# Point mutations in a minibinder against the ferritin-like protein YciE

The target was the ferritin-like metal-binding protein YciE from Alphaproteobacteria.

Target sequence: MNDLEALFKHFLRDIYYAEKQILKTLPKMARKADSDELKEAFEHHREETEEQIENLEKVFEQLGLKARGVTCEAIQGIIEEGKEIMEEAEDGDTRDAGMIAAAQAVEHYEITRYGTMIAWAKTLGYTDAVPLLEANLKQEYSADDKLTNLATSTLNREAA

Starting binder sequence: MSARDKQALLKEGAELKAKFDKYAALDPKNRAEADDIMRRYMKYIDDEEKAEKVHDEAMDALDRMEQELIDADQ

Structure prediction before any mutation:
């Protein structure tokens, strides 16, 4: 990889793969969640993730590329750790707390990648891609805020 | 498995079937795979672990079918 354009395209393919892996995981997380509020947060975020994938496909089209991912080992590791919690936690409150932690790790991975890609897109003059990536980033921040609020509510229930 | 959990699996099955029907209409070779997956999903609807494994397979198959359309649209 010898220039910023090649690096941007690599990250685009990496985050596209990551979004598809997240999309596959979210229905299982919603079913395993104990609290109704957490179930609803995962169900809503699945819909957002579908929109984010569509936005990434538009970015691929703007660049004249076929939409095709590359394996993202980082997201695979984060998802696998979350899967272990879903399978091994027997207590519903404990499982919810662990799933929120895993989900927030996913969101912050995405926040980091979208923020970096937006900065590169601006430098590269990809002005039509920027609003698509910003829309995705805003959704990831919103999802993270919801998870933080749920984590706080879970801790308050446990403290009571 | 709770009634709420089964209802969620049935709703997800309907969404899978809608996507499979779309792709089978566009390419008949996808029909046999889609029908087999949906049959097994419904066969296992009362066994959450088995239904989830078939759901994972379904999502992988849908991803491949969508990618084929993207590749052919060039």
């Amino acid at each position: 990889m010898n220039d910023l354009e090649a690096l941007f395209k690599h990250f685009l393919r990496d985050i596209y793969y990551a979004e598809k892996q997240i999309l596959k995981t979210l229905p299982k997380m919603a079913r395993k969640a104990d609290s109704d509020e957490l179930k609803e947060a995962f169900e809503h975020h699945r819909e957002e993730t579908e929109e984010q994938i569509e936005n990434l496909e538009k970015v691929f089209e703007q660049l004249g590329l076929k939409a095709r991912g590359v394996t993202c080992e980082a997201i695979q590791g984060i998802i696998e750790e979350g899967k272990e919690i879903m399978e091994e936690a027997e207590d519903g409150d404990t499982r919810d707390a662990g799933m929120i932690a895993a989900a927030q790790a996913v969101e912050h991975y995405e926040i980091t990648r979208y923020g970096t890609m937006i900065a590169w897109a601006k430098t590269l003059g990809y002005t039509d891609a920027v609003p698509l990536l910003e829309a995705n980033l805003k959704q990831e921040y919103s999802a993270d805020d919801k998870l933080t609020n749920l984590a706080t509510s879970t801790l308050n229930r446990e403290a009571a | 498995m709770s009634a709420r959990d089964k209802q969620a699996l049935l709703k997800e099955g309907a969404e899978l079937k809608a996507k499979f029907d779309k792709y089978a209409a566009l390419d008949p070779k996808n029909r046999a795979e889609a029908d087999d997956i949906m049959r097994r999903y419904m066969k296992y609807i009362d066994d959450e672990e088995k239904a989830e494994k078939v759901h994972d397979e379904a999502m992988d198959a849908l991803d491949r079918m969508e990618q084929e359309l993207i590749d052919a649209d060039q």

All structures and outcomes described here were predicted by computation, and none was tested in an experiment.

## p.Ile70Lys

Ile70, near the end of the binder's third helix, rested against Ala67 in a target loop. Replacing it with lysine was predicted to impair binding, and the starting design remained the running best. The mutant could not be placed reliably on the target, so there were no new contacts to interpret. A charged, flexible side chain was plausibly a poor substitute at a small nonpolar contact.

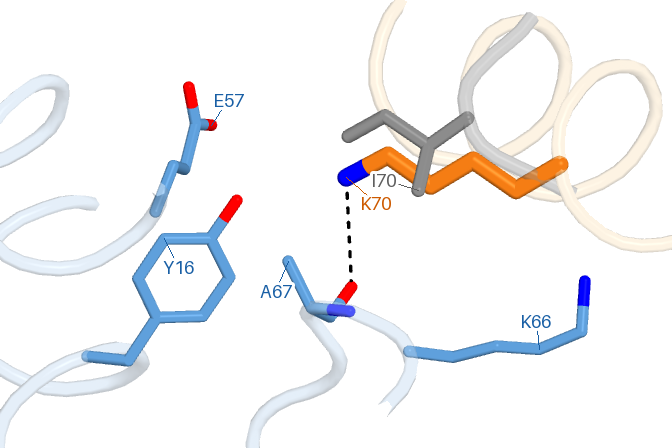
The p.Ile70Lys site, with the old side chain in gray, the new one in orange, and target Tyr16, Glu57, Lys66 and Ala67 in blue. Dashes in these pictures mark polar contacts in a single prediction; a bond that most other predictions lack is treated as absent in the text.

## p.Glu48Trp

Binder Glu48, in helix 3, only grazed target Arg31 before it was changed to tryptophan. The mutant was inferior to the running best by the score and was set aside. It gave no trustworthy binding pose, so the contacts offered no explanation, although the bulky indole may have been hard to accommodate.

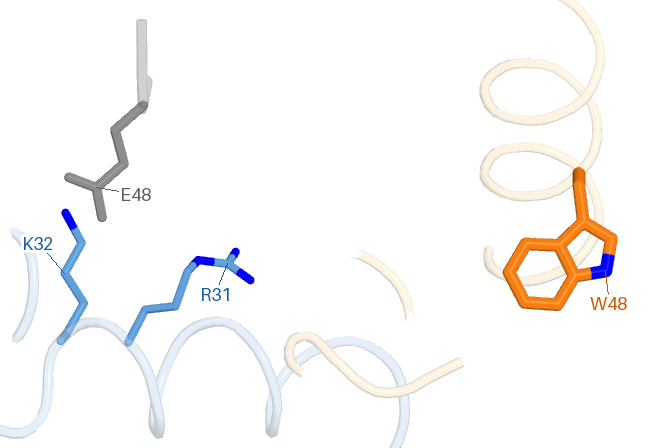
The p.Glu48Trp mutant laid onto the earlier design's pose, beside target Arg31 and Lys32.

## p.Glu48Asp

The same glutamate, with its marginal contact to target Arg31, was shortened to aspartate. Predicted binding was essentially unchanged, and Glu48 stayed. Asp48 made no persistent contact with the target. Elsewhere, binder Glu52 stopped packing against target Arg31, and binder Lys19 came near the similarly charged target Arg46. The reach of the acid at position 48 seemed to matter little.

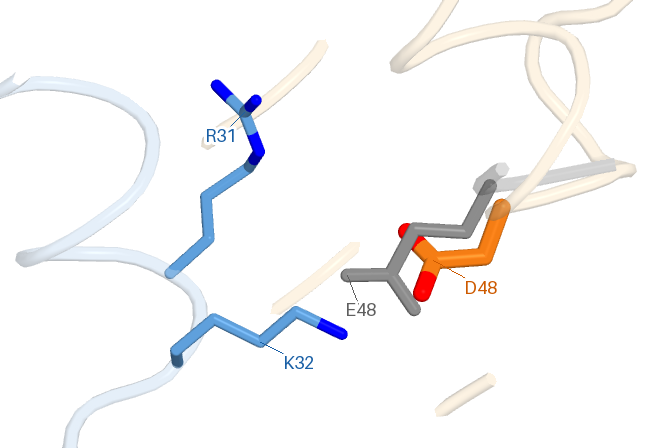
The p.Glu48Asp site with target Arg31 and Lys32.

## p.Asp63Phe

Asp63, in binder helix 3, formed a salt bridge with target Lys20 and was replaced by phenylalanine. This mutant was predicted to bind better and became the running best.

The ring lay against target Lys20 and Leu23, while binder Ala8 picked up a contact with target Arg31. A lysine offers a stretch of methylene groups as well as a charge, and next to a leucine these can form a hydrophobic patch. Covering that patch was probably worth more than an exposed ion pair, for which water competes.

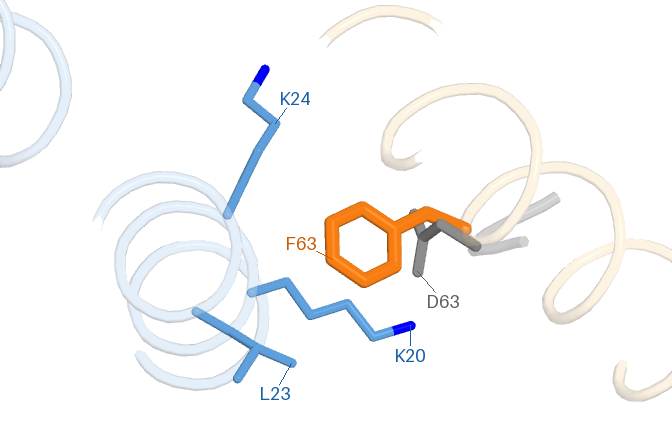
The p.Asp63Phe site with target Lys20, Leu23 and Lys24.

## p.Asp71Glu

At the end of helix 3, binder Asp71 made a backbone hydrogen bond with target Lys66 and a salt bridge with target Arg68. Lengthening it to glutamate weakened predicted binding, so the aspartate was retained. Glu71 kept the salt bridge, but the hydrogen bond disappeared and binder Phe63 lost contact with target Leu23. The extra methylene may have disturbed how this end of the helix sat against the target loop.

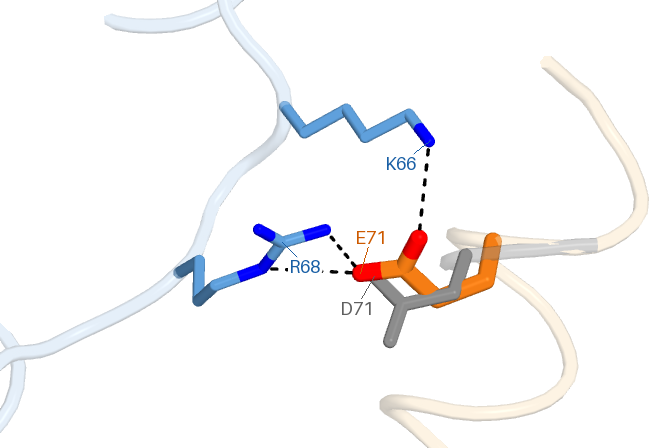
The p.Asp71Glu site with target Lys66 and Arg68.

## p.Glu15Tyr

In binder helix 1, Glu15 was paired with target Arg46 through a salt bridge. Tyrosine at this position was predicted to improve binding greatly, and it joined Phe63 in the running best.

Tyr15 packed against target Arg46 and hydrogen-bonded to target Glu50. New salt bridges joined binder Arg4 to target Glu43 and binder Glu48 to target Arg31. Binder Phe63 also reached target Lys24, while binder Ala8 lost its packing on target Arg31. An aromatic ring gives arginine a broad surface to lie on, which likely contributed to the gain. Removing a negative charge near target Glu50 may also have helped.

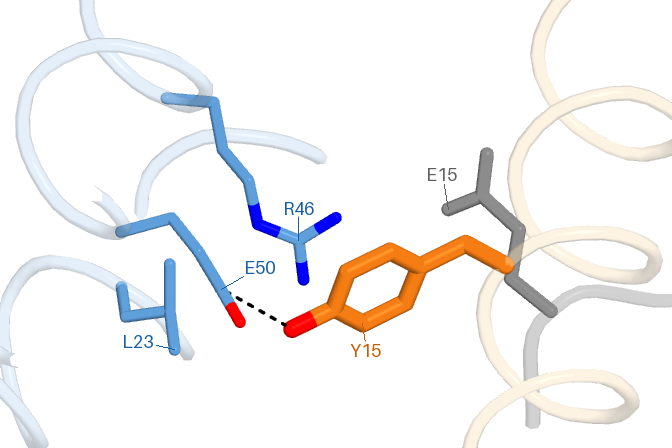
The p.Glu15Tyr site with target Leu23, Arg46 and Glu50.

## p.Tyr15Phe

Changing binder Tyr15 to phenylalanine removed the hydroxyl from a residue that lay on target Arg46 and hydrogen-bonded to target Glu50. The two designs were about level by the score, and tyrosine was kept. Phe15 preserved the arginine contact without the hydrogen bond, suggesting that the ring mattered more than the hydroxyl.

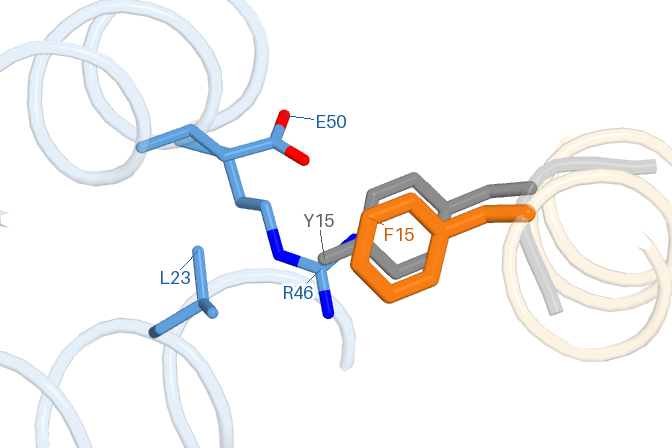
The p.Tyr15Phe site with target Leu23, Arg46 and Glu50.

## p.Glu48Gln

Binder Glu48, which by now formed a salt bridge with target Arg31, was exchanged for its neutral amide, glutamine. The mutant was predicted to bind about as well as the running best and was not adopted. Gln48 merely brushed the arginine, so this salt bridge apparently contributed little.

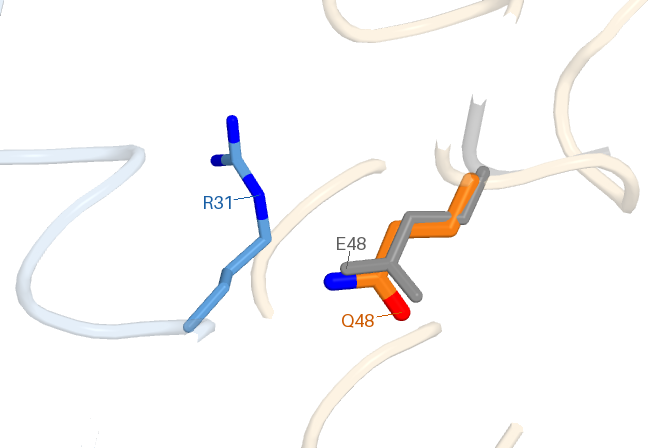
The p.Glu48Gln site with target Arg31.

## p.Asp73Asn

Asp73, in the binder's C-terminal tail, had only a glancing contact with target Lys66. Substituting asparagine made no appreciable difference to predicted binding, and the running best stood. Asn73 had no lasting target contact, although binder Arg4 gained packing against target Asp36. The charge at position 73 was probably too peripheral to count.

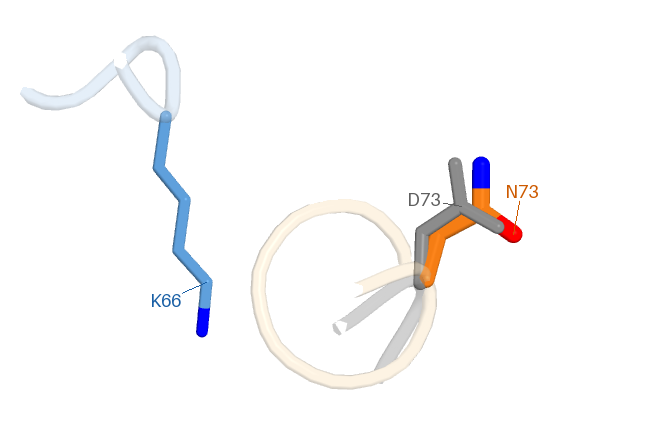
The p.Asp73Asn site with target Lys66.

## p.Ala8Leu

Ala8, in binder helix 1, scarcely reached target Arg31 and Glu43. With leucine in its place, predicted binding was stronger, and the mutation was carried forward alongside Tyr15 and Phe63.

Leu8 nestled against target Ala30, Arg31 and Glu43. Binder Lys11 gained a salt bridge to target Glu43, and binder Arg4 no longer sat close to the like charge of target Lys39. Leucine seemed to fill space that alanine had left open, among a methyl group and the aliphatic stems of two charged residues.

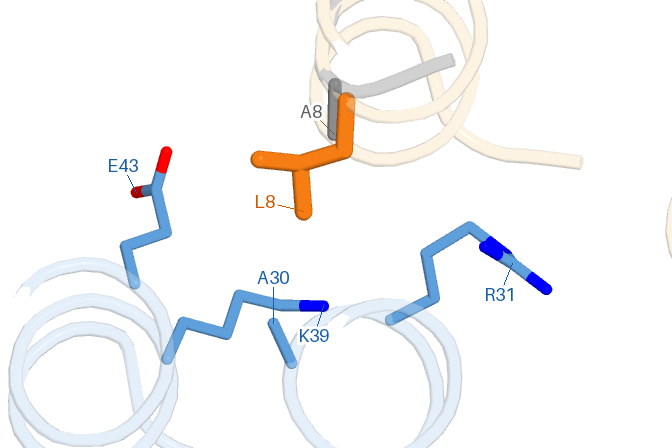
The p.Ala8Leu site with target Ala30, Arg31, Lys39 and Glu43.

## p.Leu8His

Binder Leu8, in contact with target Ala30, Arg31 and Glu43, was next changed to histidine. The mutant was predicted to bind worse, and leucine stayed. His8 leaned on target Lys39 and Glu43 and hydrogen-bonded to the latter, leaving target Ala30 and Arg31 behind. Binder Arg4 lost its salt bridge to target Glu43 and again approached the positive charge of target Lys39. The new hydrogen bond apparently did not repay these losses.

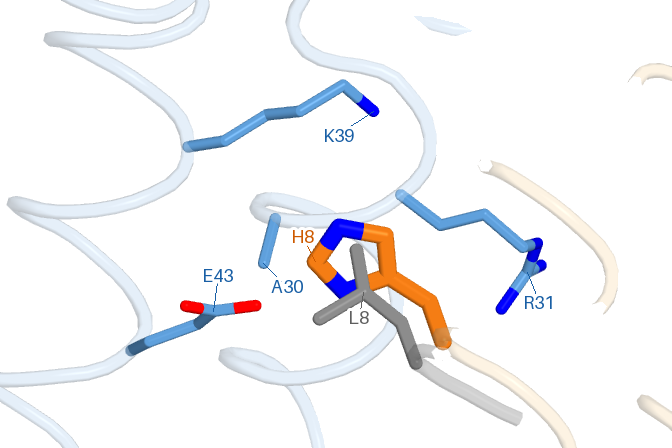
The p.Leu8His site with target Ala30, Arg31, Lys39 and Glu43.

## p.Met59Tyr

Met59, in the middle of binder helix 3, lay across target Leu23 and Lys24. A tyrosine here was inferior by the score and was not kept. The ring touched the same two residues, but neighboring contacts shifted. Binder Glu52 and His55 engaged target Lys28, and the histidine also hydrogen-bonded to the backbone of target Lys24. Target Arg31 lost its salt bridge with binder Glu48 and its packing with binder Glu52. The rigid ring may have forced a less favorable seating of the helix.

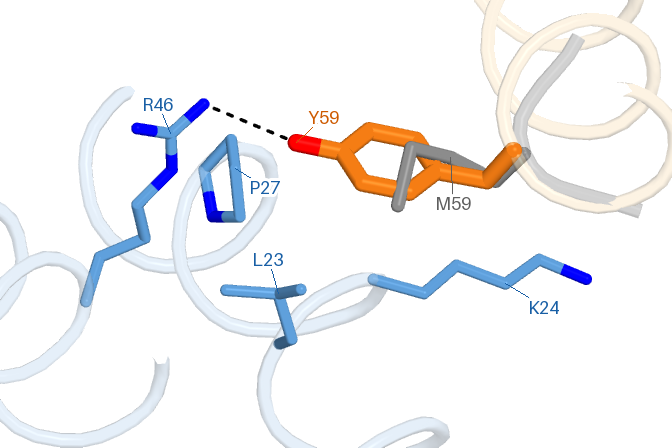
The p.Met59Tyr site with target Leu23, Lys24, Pro27 and Arg46.

## p.Glu12Asp

Binder Glu12, in helix 1, both rested on target Pro27 and formed a salt bridge with target Arg46. Shortening it to aspartate was predicted to impair binding, so glutamate remained. Asp12 formed salt bridges with target Arg31 and Arg46 but no longer covered the proline. The packing provided by the longer side chain was probably more valuable than the additional ion pair.

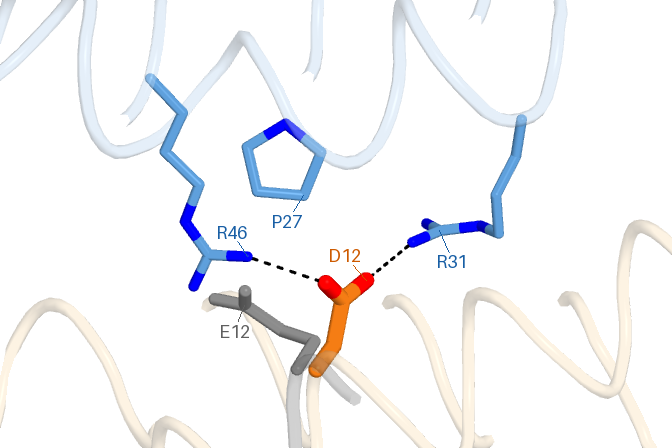
The p.Glu12Asp site with target Pro27, Arg31 and Arg46.

## p.Tyr15Ser

In the running best, binder Tyr15 packed against target Arg46 and Glu50 and hydrogen-bonded to the glutamate. Cutting it back to serine gave weaker predicted binding, and the mutant was dropped.

Ser15 hydrogen-bonded to target Arg46, but the ring's packing was gone. Binder Arg4, Leu8 and Phe63 also lost interactions with target Asp36, Glu43 and Lys24, respectively. Taken with the tolerated phenylalanine, this suggested that position 15 depended on a large packing surface that a small polar residue could not supply.

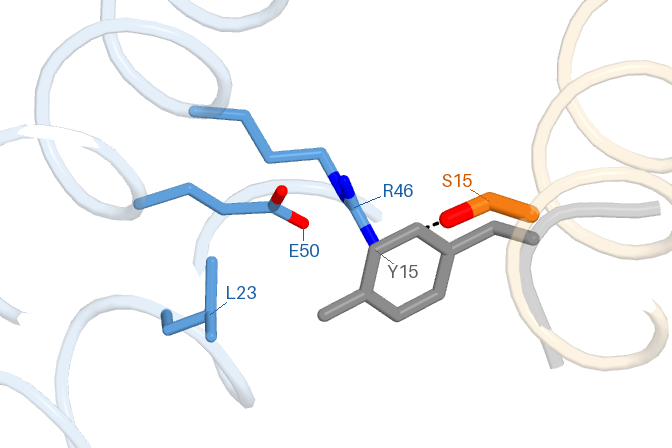
The p.Tyr15Ser site with target Leu23, Arg46 and Glu50.

## p.Leu9Gln

Leu9, in binder helix 1, leaned against target Arg31 and was replaced by glutamine. Predicted binding stayed about the same, and leucine was retained. Gln9 still lay against the arginine. Binder Glu52 traded its packing on target Arg31 for a salt bridge with target Lys28, and binder Arg4 lost its bridge to target Asp36. This contact seemed not to require a strictly hydrophobic residue.

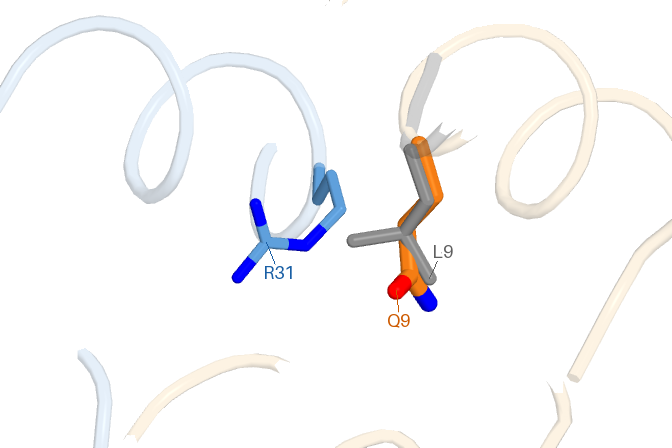
The p.Leu9Gln site with target Arg31.

## p.Met59Leu

Binder Met59, which spanned target Leu23 and Lys24, was changed to leucine. The mutant was predicted to bind far worse, and methionine stayed. Leu59 touched target Lys24 but not Leu23, and binder Asp56 lost its own packing on that lysine. The shorter, branched side chain probably lacked the necessary reach. Since tyrosine had touched both residues and still fared worse, methionine's slim, flexible shape likely mattered too.

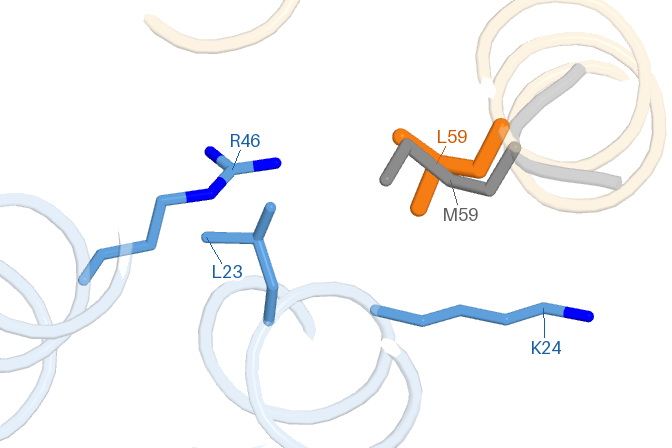
The p.Met59Leu site with target Leu23, Lys24 and Arg46.

## p.Lys11Tyr

Lys11, in binder helix 1, formed a salt bridge with target Glu43. The tyrosine mutant was inferior by the score, leaving the running best unchanged. Tyr11 gave up the bridge and only skimmed target Glu47. Unlike the rings at binder positions 15 and 63, it apparently found no surface to compensate for the lost ion pair.

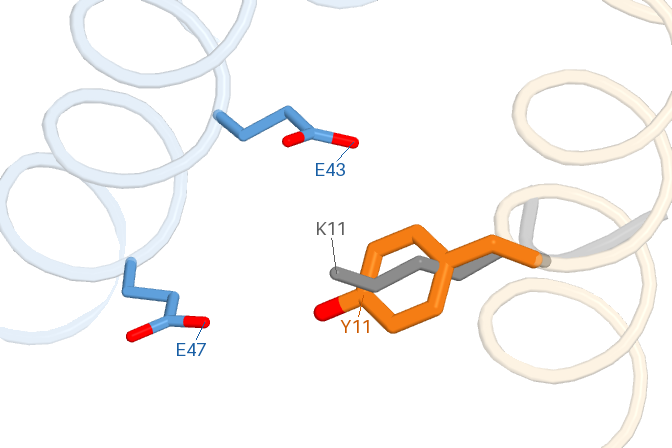
The p.Lys11Tyr site with target Glu43 and Glu47.

## p.Ala8Leu, p.Glu15Tyr and p.Asp63Phe together

The best design overall carried these three mutations. It was predicted to bind far better than the starting design, and its interface was modelled with confidence.

Final binder sequence: MSARDKQLLLKEGAYLKAKFDKYAALDPKNRAEADDIMRRYMKYIDDEEKAEKVHDEAMDALFRMEQELIDADQ

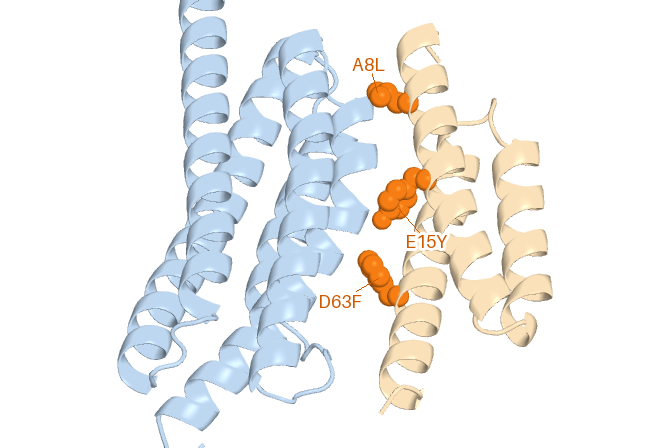
The whole final complex, with the target in pale blue, the binder in pale orange, and binder Leu8, Tyr15 and Phe63 as orange spheres.

The predictions favored a binder that used helices 1 and 3 to cover the nonpolar parts of a highly charged target surface. In helix 1, that meant leucine at position 8 against target Ala30, Arg31 and Glu43, glutamate at 12 reaching target Pro27 and Arg46, and tyrosine or phenylalanine at 15 on target Arg46. In helix 3, it meant methionine at 59 and phenylalanine at 63 over target Leu23 and the nearby lysines. Binder Lys11 was preferred opposite target Glu43, as were binder Ile70 and Asp71 along the target loop from Lys66 to Arg68. Binder positions 9, 48 and 73 tolerated modest polar substitutions.

On the binder, the predictions argued against histidine at 8, serine at 15, leucine or tyrosine at 59, lysine at 70, tyrosine at 11, tryptophan at 48, and changing the length of the acids at 12 and 71. They favored trading a salt bridge for an aromatic ring only where the ring had a target surface to lie on.